# Fitting a nanobody to a helical protein surface

A helical surface that mixes oily and charged side chains poses a double problem. A binder has to cover the nonpolar groups closely, yet offer a partner to any polar group it cuts off from water. Here that surface belongs to 5-carboxymethyl-2-hydroxymuconate isomerase from Woeseiaceae, and the binder is a 120-residue nanobody with three binding loops, CDR1 to CDR3.

Target: MRRAMPHQIIEYSENLESMLDTKRLIDGMHKAAAETDGLPLGGLRTRVAVRSHYEIADQSPDNAFVHLILKLGHGRTDEVKQGFGDRLFPILCELLAPVSAVHPIAISFEIQEIHPKLTWKQSNLREHMTKRNEQE

Starting nanobody: QVQLQESGGGLVQPGGSLRLSCAASGFDINDNFMYWVRQAPEKGLEWVSTISLFVNTTYYKDSVKGRFTVSRDNAKNTLYLQMNSLKPEDAAQYYCATFTLHGREYKYYRGQGTQVTVSS

A model of the two together, with the target as the first chain:
């Protein structure tokens, strides 16, 4: 499905492991995306990949990075996608403010689209979500 | 022009309380996330707490969690830091700060600070 399965893929440099709360970052970004019109919760996945091998700018070992990719289904206009970025990027920066206030860091965000035809999926997440809501 | 002005610092005994204020002008605090940082003599800046704009929550450095509370008063465009059970290690110059978006780059703003001294 062209609008299914928004992925939030976060990678960051390993030198941040002692400086940030990874669960808070994942939970904050997941909530932000879940509350965004046009990003369906049933397909939303948020994850972190920590990078142990990297060089940043002038290669000072203090330099850090965080990069977020929102990968989403094909078919939305650039204006709709701009809206996702305008919603999500400030929240990413906000969650990382504890680090950026005191430490050199590059924070970046981009949107990628899943190929309109070359995509395969099988998921029962929505079925289980519906069953849980009916048990309320 | 964005301006941040802290106040409410002073001398307090260990275990005491202070409430810091940060009056903002030139922007609406409801449109920006806000946070507190501090700097003790001969030490670097240290993050203390954040009040979220978008995720509707507050975050604290572990050593102050449960003792400090950040809040805002939208009508007065003012950020607060309630500090309870103060310890000697909390003594520092306290600053409120924000990042505001200019194009696709955030710009940092910080006040002049207010001094907190814990006597013992």
């Amino acid at each position: 499905m062209r609008r299914a399965m928004p992925h939030q893929i976060i990678e960051y440099s390993e030198n941040l492991e002692s400086m940030l709360d990874t669960k808070r970052l994942i939970d904050g970004m997941h909530k932000a995306a879940a509350e965004t019109d046009g990003l369906p919760l049933g397909g939303l996945r948020t994850r972190v990949a920590v990078r142990s091998h990297y060089e940043i700018a002038d290669q000072s070992p203090d330099n850090a990075f965080v990069h977020l990719i929102l990968k989403l289904g094909h078919g939305r206009t650039d204006e709709v996608k701009q809206g996702f970025g305008d919603r999500l990027f400030p929240i990413l920066c906000e969650l990382l403010a504890p680090v950026s206030a005191v430490h050199p860091i590059a924070i970046s965000f981009e949107i990628q689209e899943i190929h309109p035809k070359l995509t395969w999926k099988q998921s029962n997440l929505r079925e289980h979500m519906t069953k849980r809501n009916e048990q309320e | 022009q964005v301006q941040l002005q802290e106040s409410g610092g002073g001398l307090v005994q260990p275990g005491g309380s202070l409430r810091l204020s940060c009056a903002a002008s030139g922007f609406d605090i409801n449109d920006n996330f806000m946070y507190w940082v501090r700097q003790a003599p001969e030490k670097g800046l240290e993050w203390v707490s954040t009040i979220s704009l978008f995720v509707n929550t507050t975050y604290y450095k572990d050593s102050v969690k449960g003792r400090f509370t950040v809040s805002r008063d939208n009508a007065k465009n003012t950020l607060y830091l309630q500090m309870n059970s103060l310890k000697p290690e909390d003594a520092a110059q306290y600053y409120c700060a924000t990042f505001t978006l200019h194009g696709r780059e955030y710009k940092y703003y910080r006040g002049q600070g207010t001094q907190v001294t814990v006597s013992s």

All structures and outcomes here are computed, and none has been tested experimentally. Residues are numbered sequentially along each chain, not by an antibody scheme, and every edit is to the binder.

## Design 1

For Ser52→His + Leu53→Lys + Tyr106→Leu, predicted binding is lower than that of the start. Neither version has a reliable placement on the target, so contacts cannot explain the effect of these CDR2 and CDR3 edits. The starting sequence stays.

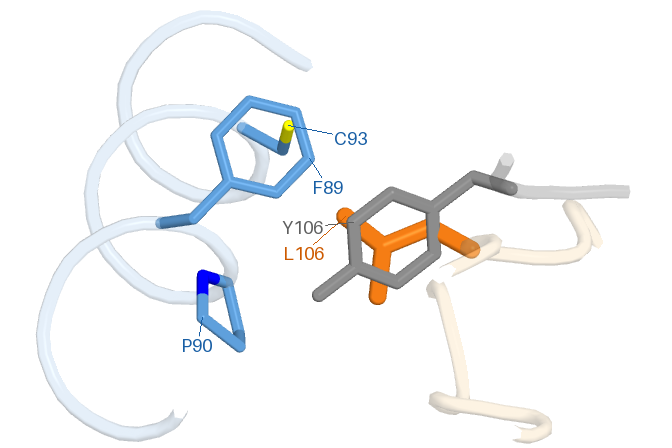
Tyr106→Leu, with the old side chain in gray, the new one in orange, and target Phe89, Pro90 and Cys93 in blue. The close-ups each come from a single predicted structure, whose polar contacts are dashed; the text follows the consensus of the predictions, so the two can differ.

## Design 2

The Phe33→Leu + Phe99→Leu + Arg104→Lys variant's affinity is estimated to be lower than that of the start. CDR1 and CDR3 each lose an aromatic ring, while position 104 keeps its positive charge. With the placement still uncertain, the cause is unknown, and the edits are dropped.

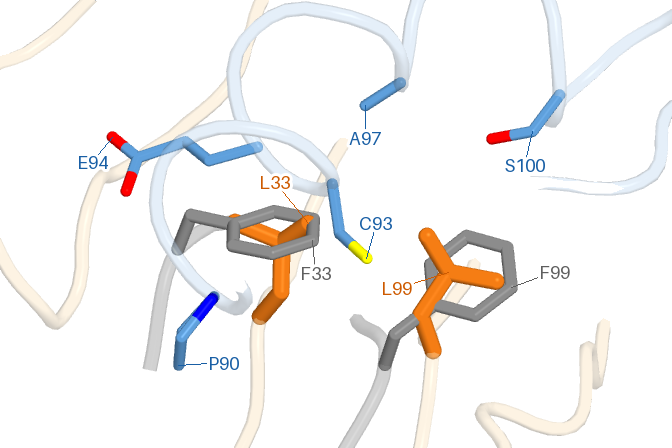
Phe33→Leu and Phe99→Leu near target Pro90, Cys93, Glu94, Ala97 and Ser100.

## Design 3

Leu53→Asp is predicted to leave the nanobody a weaker binder. It replaces a nonpolar CDR2 side chain with a negative charge, which is costly to bury, but no dependable structure shows whether burial is the problem. The start remains the best design so far.

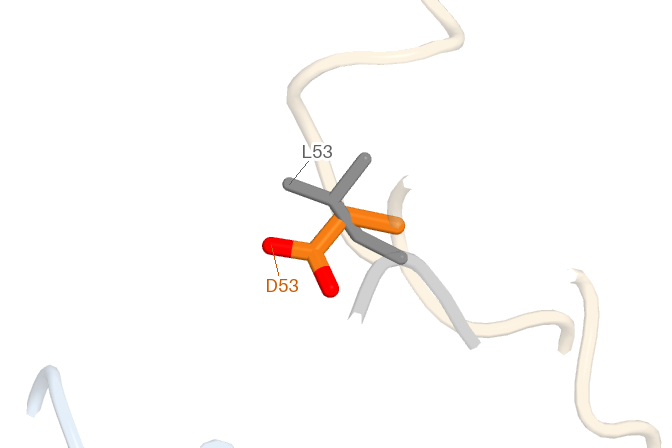
Leu53→Asp, with the old binder laid onto the new pose and no target residue near enough to draw.

## Design 4

For Val55→Leu, predicted binding is higher, and the edit is carried forward. Leucine lengthens this CDR2 side chain by one carbon but makes no consistent target contact, so its own contacts do not explain the gain.

The nanobody now has a credible placement, however. Its Phe33 rests against target Cys93, Glu94 and Ala97, its Leu53 makes a backbone hydrogen bond to target Glu94, and its Tyr106 covers target Phe89, Pro90 and Cys93.

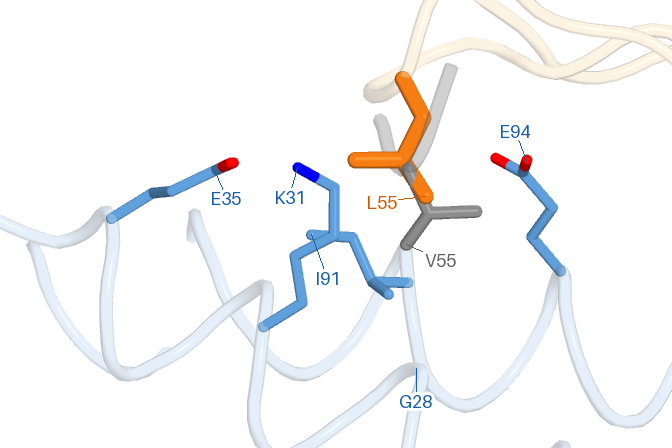
Val55→Leu near target Gly28, Lys31, Glu35, Ile91 and Glu94.

## Design 5

The Phe33→Arg variant's affinity is estimated to be lower than that of Design 4, and the edit is dropped. Arginine might seem a natural partner for target Glu94, yet the placement becomes uncertain. The ring's broad contact with target Cys93, Glu94 and Ala97 probably matters more than a possible charge pair.

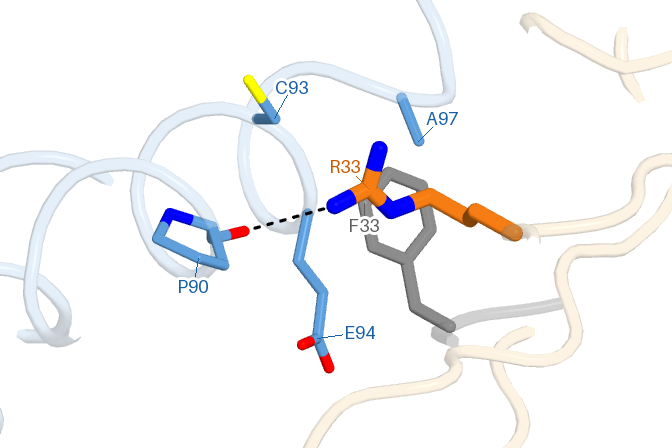
Phe33→Arg beside target Pro90, Cys93, Glu94 and Ala97.

## Design 6

Phe54→Tyr is expected to leave the nanobody about as good a binder as before. In CDR2, phenylalanine touches target Ile91, while tyrosine also reaches Pro90 and makes a backbone hydrogen bond to Glu94. Extra contacts do not guarantee a gain, and Design 4 stays.

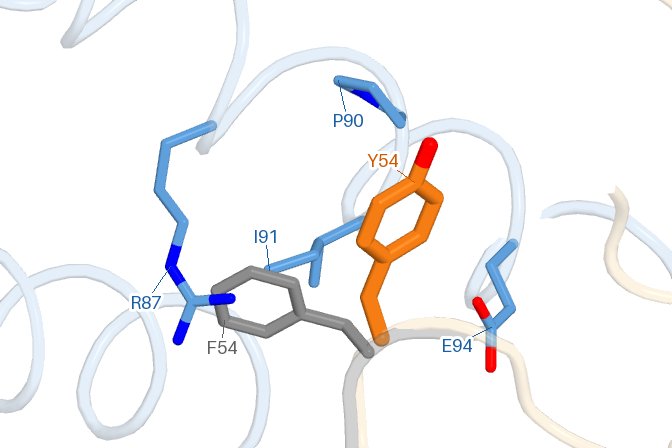
Phe54→Tyr beside target Arg87, Pro90, Ile91 and Glu94.

## Design 7

For Tyr35→Arg + Tyr59→Phe + Tyr108→Leu, predicted binding is far lower. Beforehand, binder Tyr35 lies against target Ala97 and Ala101, Tyr59 touches and hydrogen-bonds to target Arg24, and Tyr108 grazes target Ala101. The variant has no reliable placement and is discarded. A charge beside the alanines or the missing hydroxyl at 59 could be responsible.

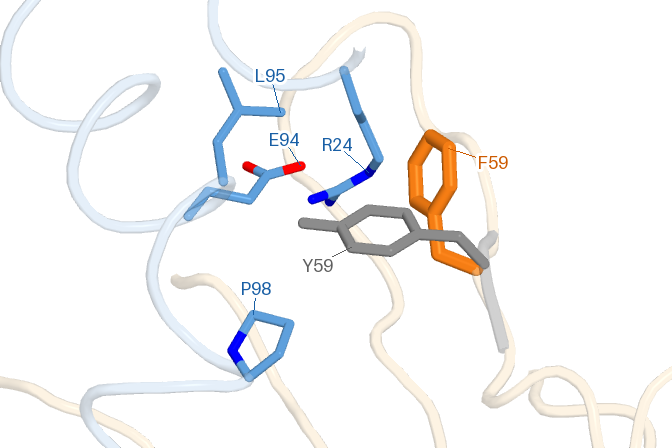
Tyr59→Phe, laid onto the earlier pose, with target Arg24, Glu94, Leu95 and Pro98.

## Design 8

The Phe33→Tyr + Leu53→Arg + Tyr106→Trp variant's affinity is estimated to be far below that of Design 4, which stays. All three original residues meet the target helix between Phe89 and Ala97, and afterward the placement is uncertain. Larger side chains may disturb that fit, but no single edit can be blamed.

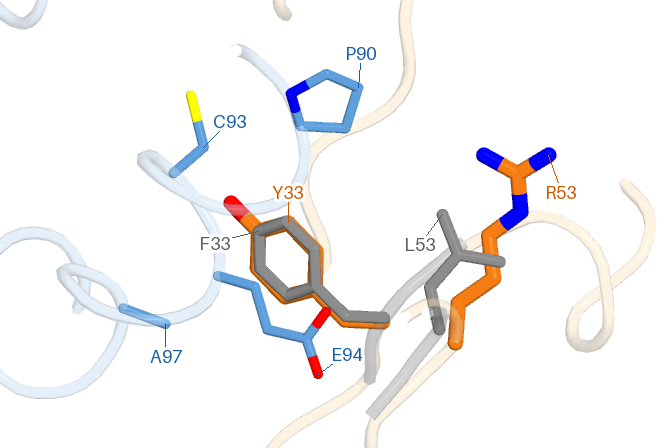
Phe33→Tyr and Leu53→Arg near target Pro90, Cys93, Glu94 and Ala97.

## Design 9

Phe54→Lys + Tyr59→Arg + Tyr108→Phe is predicted to leave a weaker binder and is not kept. Positive side chains replace the rings that met target Ile91 and Arg24, and no clear binding arrangement remains. Lost nonpolar contact and repulsion from Arg24 are both plausible causes.

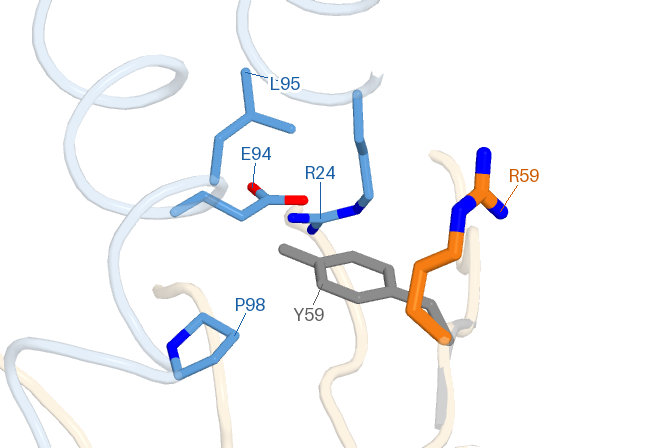
Tyr59→Arg, laid onto the earlier pose, with target Arg24, Glu94, Leu95 and Pro98.

## Design 10

For Phe54→Ser + Phe99→Tyr + Arg104→Gln, computed binding is far lower. In Design 4, Phe54 meets target Ile91, Phe99 meets target Ser100, and Arg104 hydrogen-bonds to target Gln82. The shorter side chains at 54 and 104 may fail to reach their partners, though the variant's placement is too uncertain to tell. The edits are dropped.

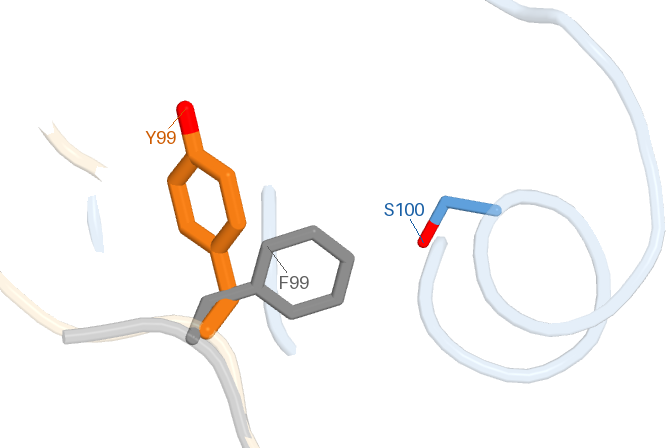
Phe99→Tyr, laid onto the earlier pose, with target Ser100.

## Design 11

The Phe54→Tyr + His102→Ser + Tyr108→Leu variant's affinity is estimated to be close to that of Design 4, which stays. Tyr54 adds target Arg87 and Pro90 to the Ile91 contact. Position 102 has no lasting contact either way, and 108 loses its light touch on target Ala101.

Elsewhere, binder Phe99 shifts from target Ser100 to Cys93, Tyr106 leaves that cysteine, and Arg104 loses its bond to target Gln82. These gains and losses may cancel.

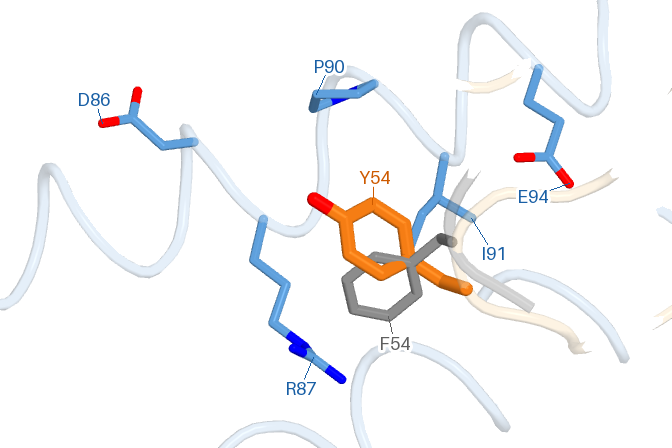
Phe54→Tyr with target Asp86, Arg87, Pro90, Ile91 and Glu94.

## Design 12

Tyr35→Arg + Thr50→Ile + Tyr59→Trp is predicted to leave a much weaker binder and is discarded. The variant has no dependable placement. Thr50 only brushed target Ala97, whereas Tyr35 lay against target Ala97 and Ala101 and Tyr59 bonded to target Arg24. As in Design 7, both tyrosines are replaced, suggesting that at least one matters.

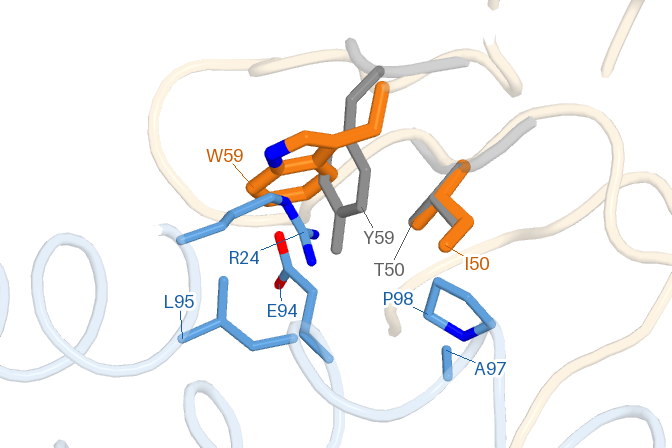
Tyr59→Trp and Thr50→Ile, laid onto the earlier pose, with target Arg24, Glu94, Leu95, Ala97 and Pro98.

## Design 13

For Asp28→Thr + Phe54→Tyr + Phe99→Ala, predicted binding is higher, making this the best design so far. Tyr54 extends from target Ile91 to Pro90 and Glu94, with a backbone hydrogen bond to the latter. Ala99 gives up the contact with target Ser100, and binder position 28 has no stable contact before or after.

Binder Tyr108 now hydrogen-bonds to Ser100. Against that, Phe33 loses target Cys93, Tyr35 loses target Ala97, and binder Lys65 approaches the like-charged target Arg24. Since Tyr54 alone changed little in Design 6, the gain probably needs one or both of its companions.

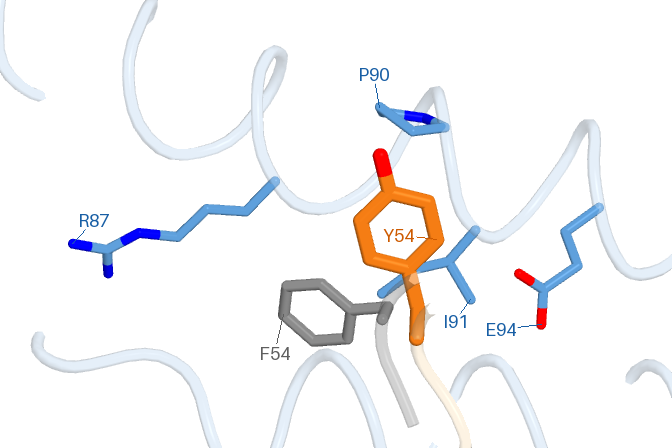
Phe54→Tyr against target Arg87, Pro90, Ile91 and Glu94.

## Design 14

The Ser52→Ile + Leu55→Gln + Leu101→Phe variant's affinity is estimated to be far below that of Design 13, which stays. There, Ser52 hydrogen-bonds to target Glu94, Leu55 now sits against target Ile91 and Leu95, and Leu101 skims target Phe89. The variant cannot be placed reliably. Removing the glutamate's hydroxyl partner or bringing an amide to an oily patch could each be costly.

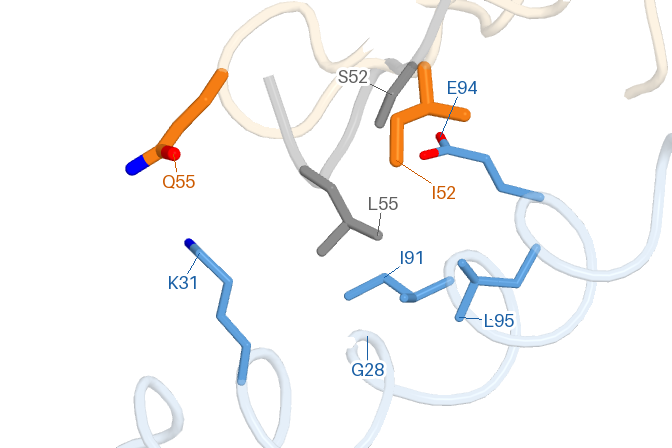
Leu55→Gln and Ser52→Ile, laid onto the earlier pose, with target Gly28, Lys31, Ile91, Glu94 and Leu95.

## Design 15

Phe33→Trp + Leu55→Phe + Tyr108→Ala is predicted to leave a stronger binder, and all three edits are carried forward. Trp33 keeps target Glu94 and Ala97 and regains Cys93. Phe55 keeps target Ile91 and Leu95 and reaches Gly28, where the absence of a side chain may leave room for a ring.

Ala108 gives up the hydrogen bond to target Ser100, and binder Lys65 is no longer close to target Arg24. Broader nonpolar contact is a plausible source of the gain, although no edit is isolated.

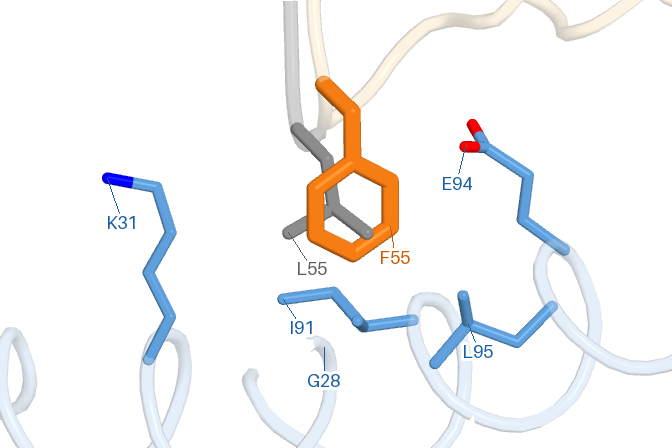
Leu55→Phe with target Gly28, Lys31, Ile91, Glu94 and Leu95.

## Design 16

For Ser52→Ala + Phe55→Leu + Tyr106→Phe, predicted binding is lower than for Design 15, which stays. Ala52 touches target Glu94 but loses serine's hydrogen bond. Leu55 retains target Ile91 and Leu95 and gains a backbone bond to Glu94, but no longer reaches Gly28. Phe106 preserves tyrosine's contacts, so positions 52 and 55 are the likelier causes.

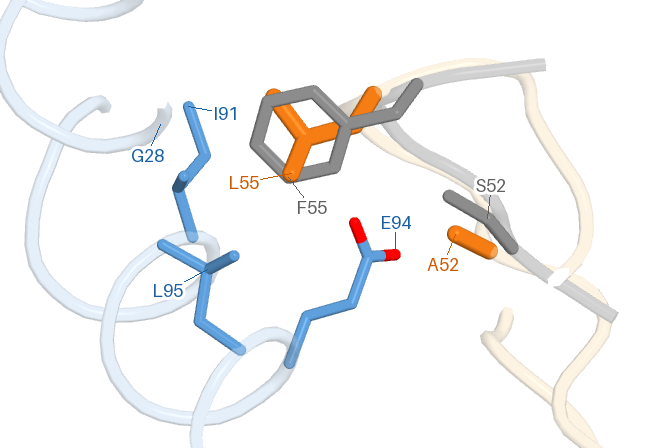
Phe55→Leu and Ser52→Ala with target Gly28, Ile91, Glu94 and Leu95.

## Design 17

The Phe55→Asn variant's affinity is estimated to be far lower than that of the best design so far, and the edit is dropped. A small polar amide replaces the ring that covered target Gly28, Ile91 and Leu95, and the placement becomes uncertain. As a lone edit, this is the clearest sign that the patch prefers a sizeable nonpolar partner.

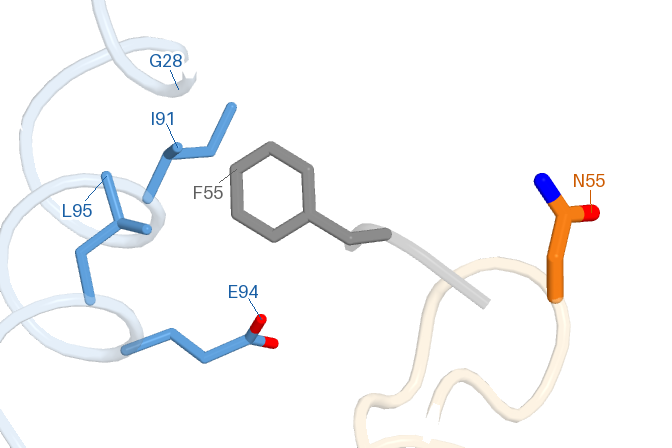
Phe55→Asn, laid onto the earlier pose, with target Gly28, Ile91, Glu94 and Leu95.

## Design 18

Phe55→Val + Leu101→Phe + Arg104→Tyr is expected to leave a much weaker binder and is discarded. It shrinks the side chain over target Gly28, Ile91 and Leu95, enlarges the one against Phe89, and replaces the one bonded to Gln82. No reliable placement remains. Valine also fared worse than leucine at 55 earlier, but the CDR3 edits may contribute.

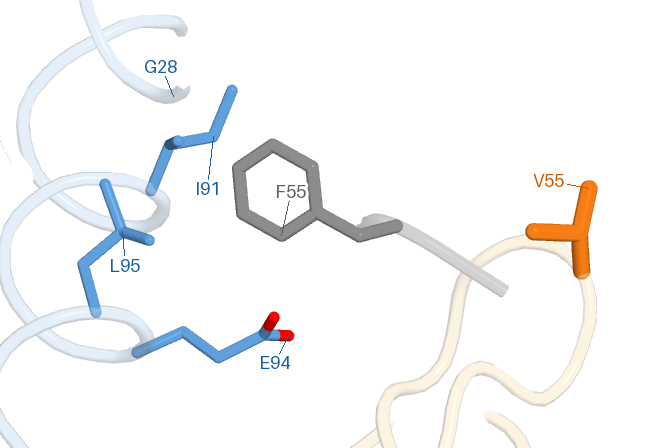
Phe55→Val, laid onto the earlier pose, with target Gly28, Ile91, Glu94 and Leu95.

## What this target wants from a binder

Design 15 is the best overall, with predicted binding far above the start and an interface modelled with moderate confidence. Relative to the start, it carries Asp28→Thr + Phe33→Trp + Phe54→Tyr + Val55→Phe + Phe99→Ala + Tyr108→Ala.

Final nanobody: QVQLQESGGGLVQPGGSLRLSCAASGFTINDNWMYWVRQAPEKGLEWVSTISLYFNTTYYKDSVKGRFTVSRDNAKNTLYLQMNSLKPEDAAQYYCATATLHGREYKAYRGQGTQVTVSS

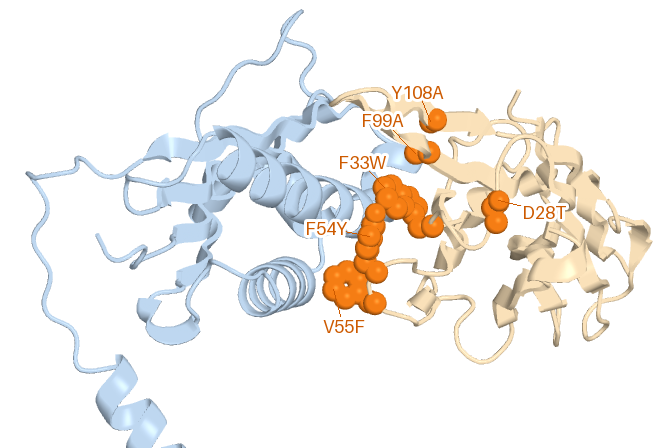
The final complex, with the target in pale blue, the binder in pale orange, and side chains that differ from the start as orange spheres.

The predictions favor large nonpolar side chains along the target helix from Phe89 to Ala97. The firmest evidence concerns binder position 55, where phenylalanine covers target Gly28, Ile91 and Leu95, and position 33, where tryptophan covers target Cys93, Glu94 and Ala97. Rings at binder positions 54 and 106 extend this surface, with phenylalanine or tyrosine acceptable at 54.

They also favor hydrogen bonds to target Glu94, supplied by binder Ser52 and the backbone at 53 and 54. Around the edges, binder Tyr35, Tyr59, Leu101 and Arg104 meet target Ala101, Arg24, Phe89 and Gln82, respectively. These look worth keeping, though they were only edited in groups. Framework Leu45 and Trp47, never edited, rest on target Val102 and Pro98. Binder positions 99 and 108 tolerate alanine.

The predictions argue against a small or polar side chain at 55, arginine at 33 and aspartate at 53. More tentatively, they argue against any charge at 53, losing the hydroxyl at 52, or replacing Tyr35 and Tyr59 together.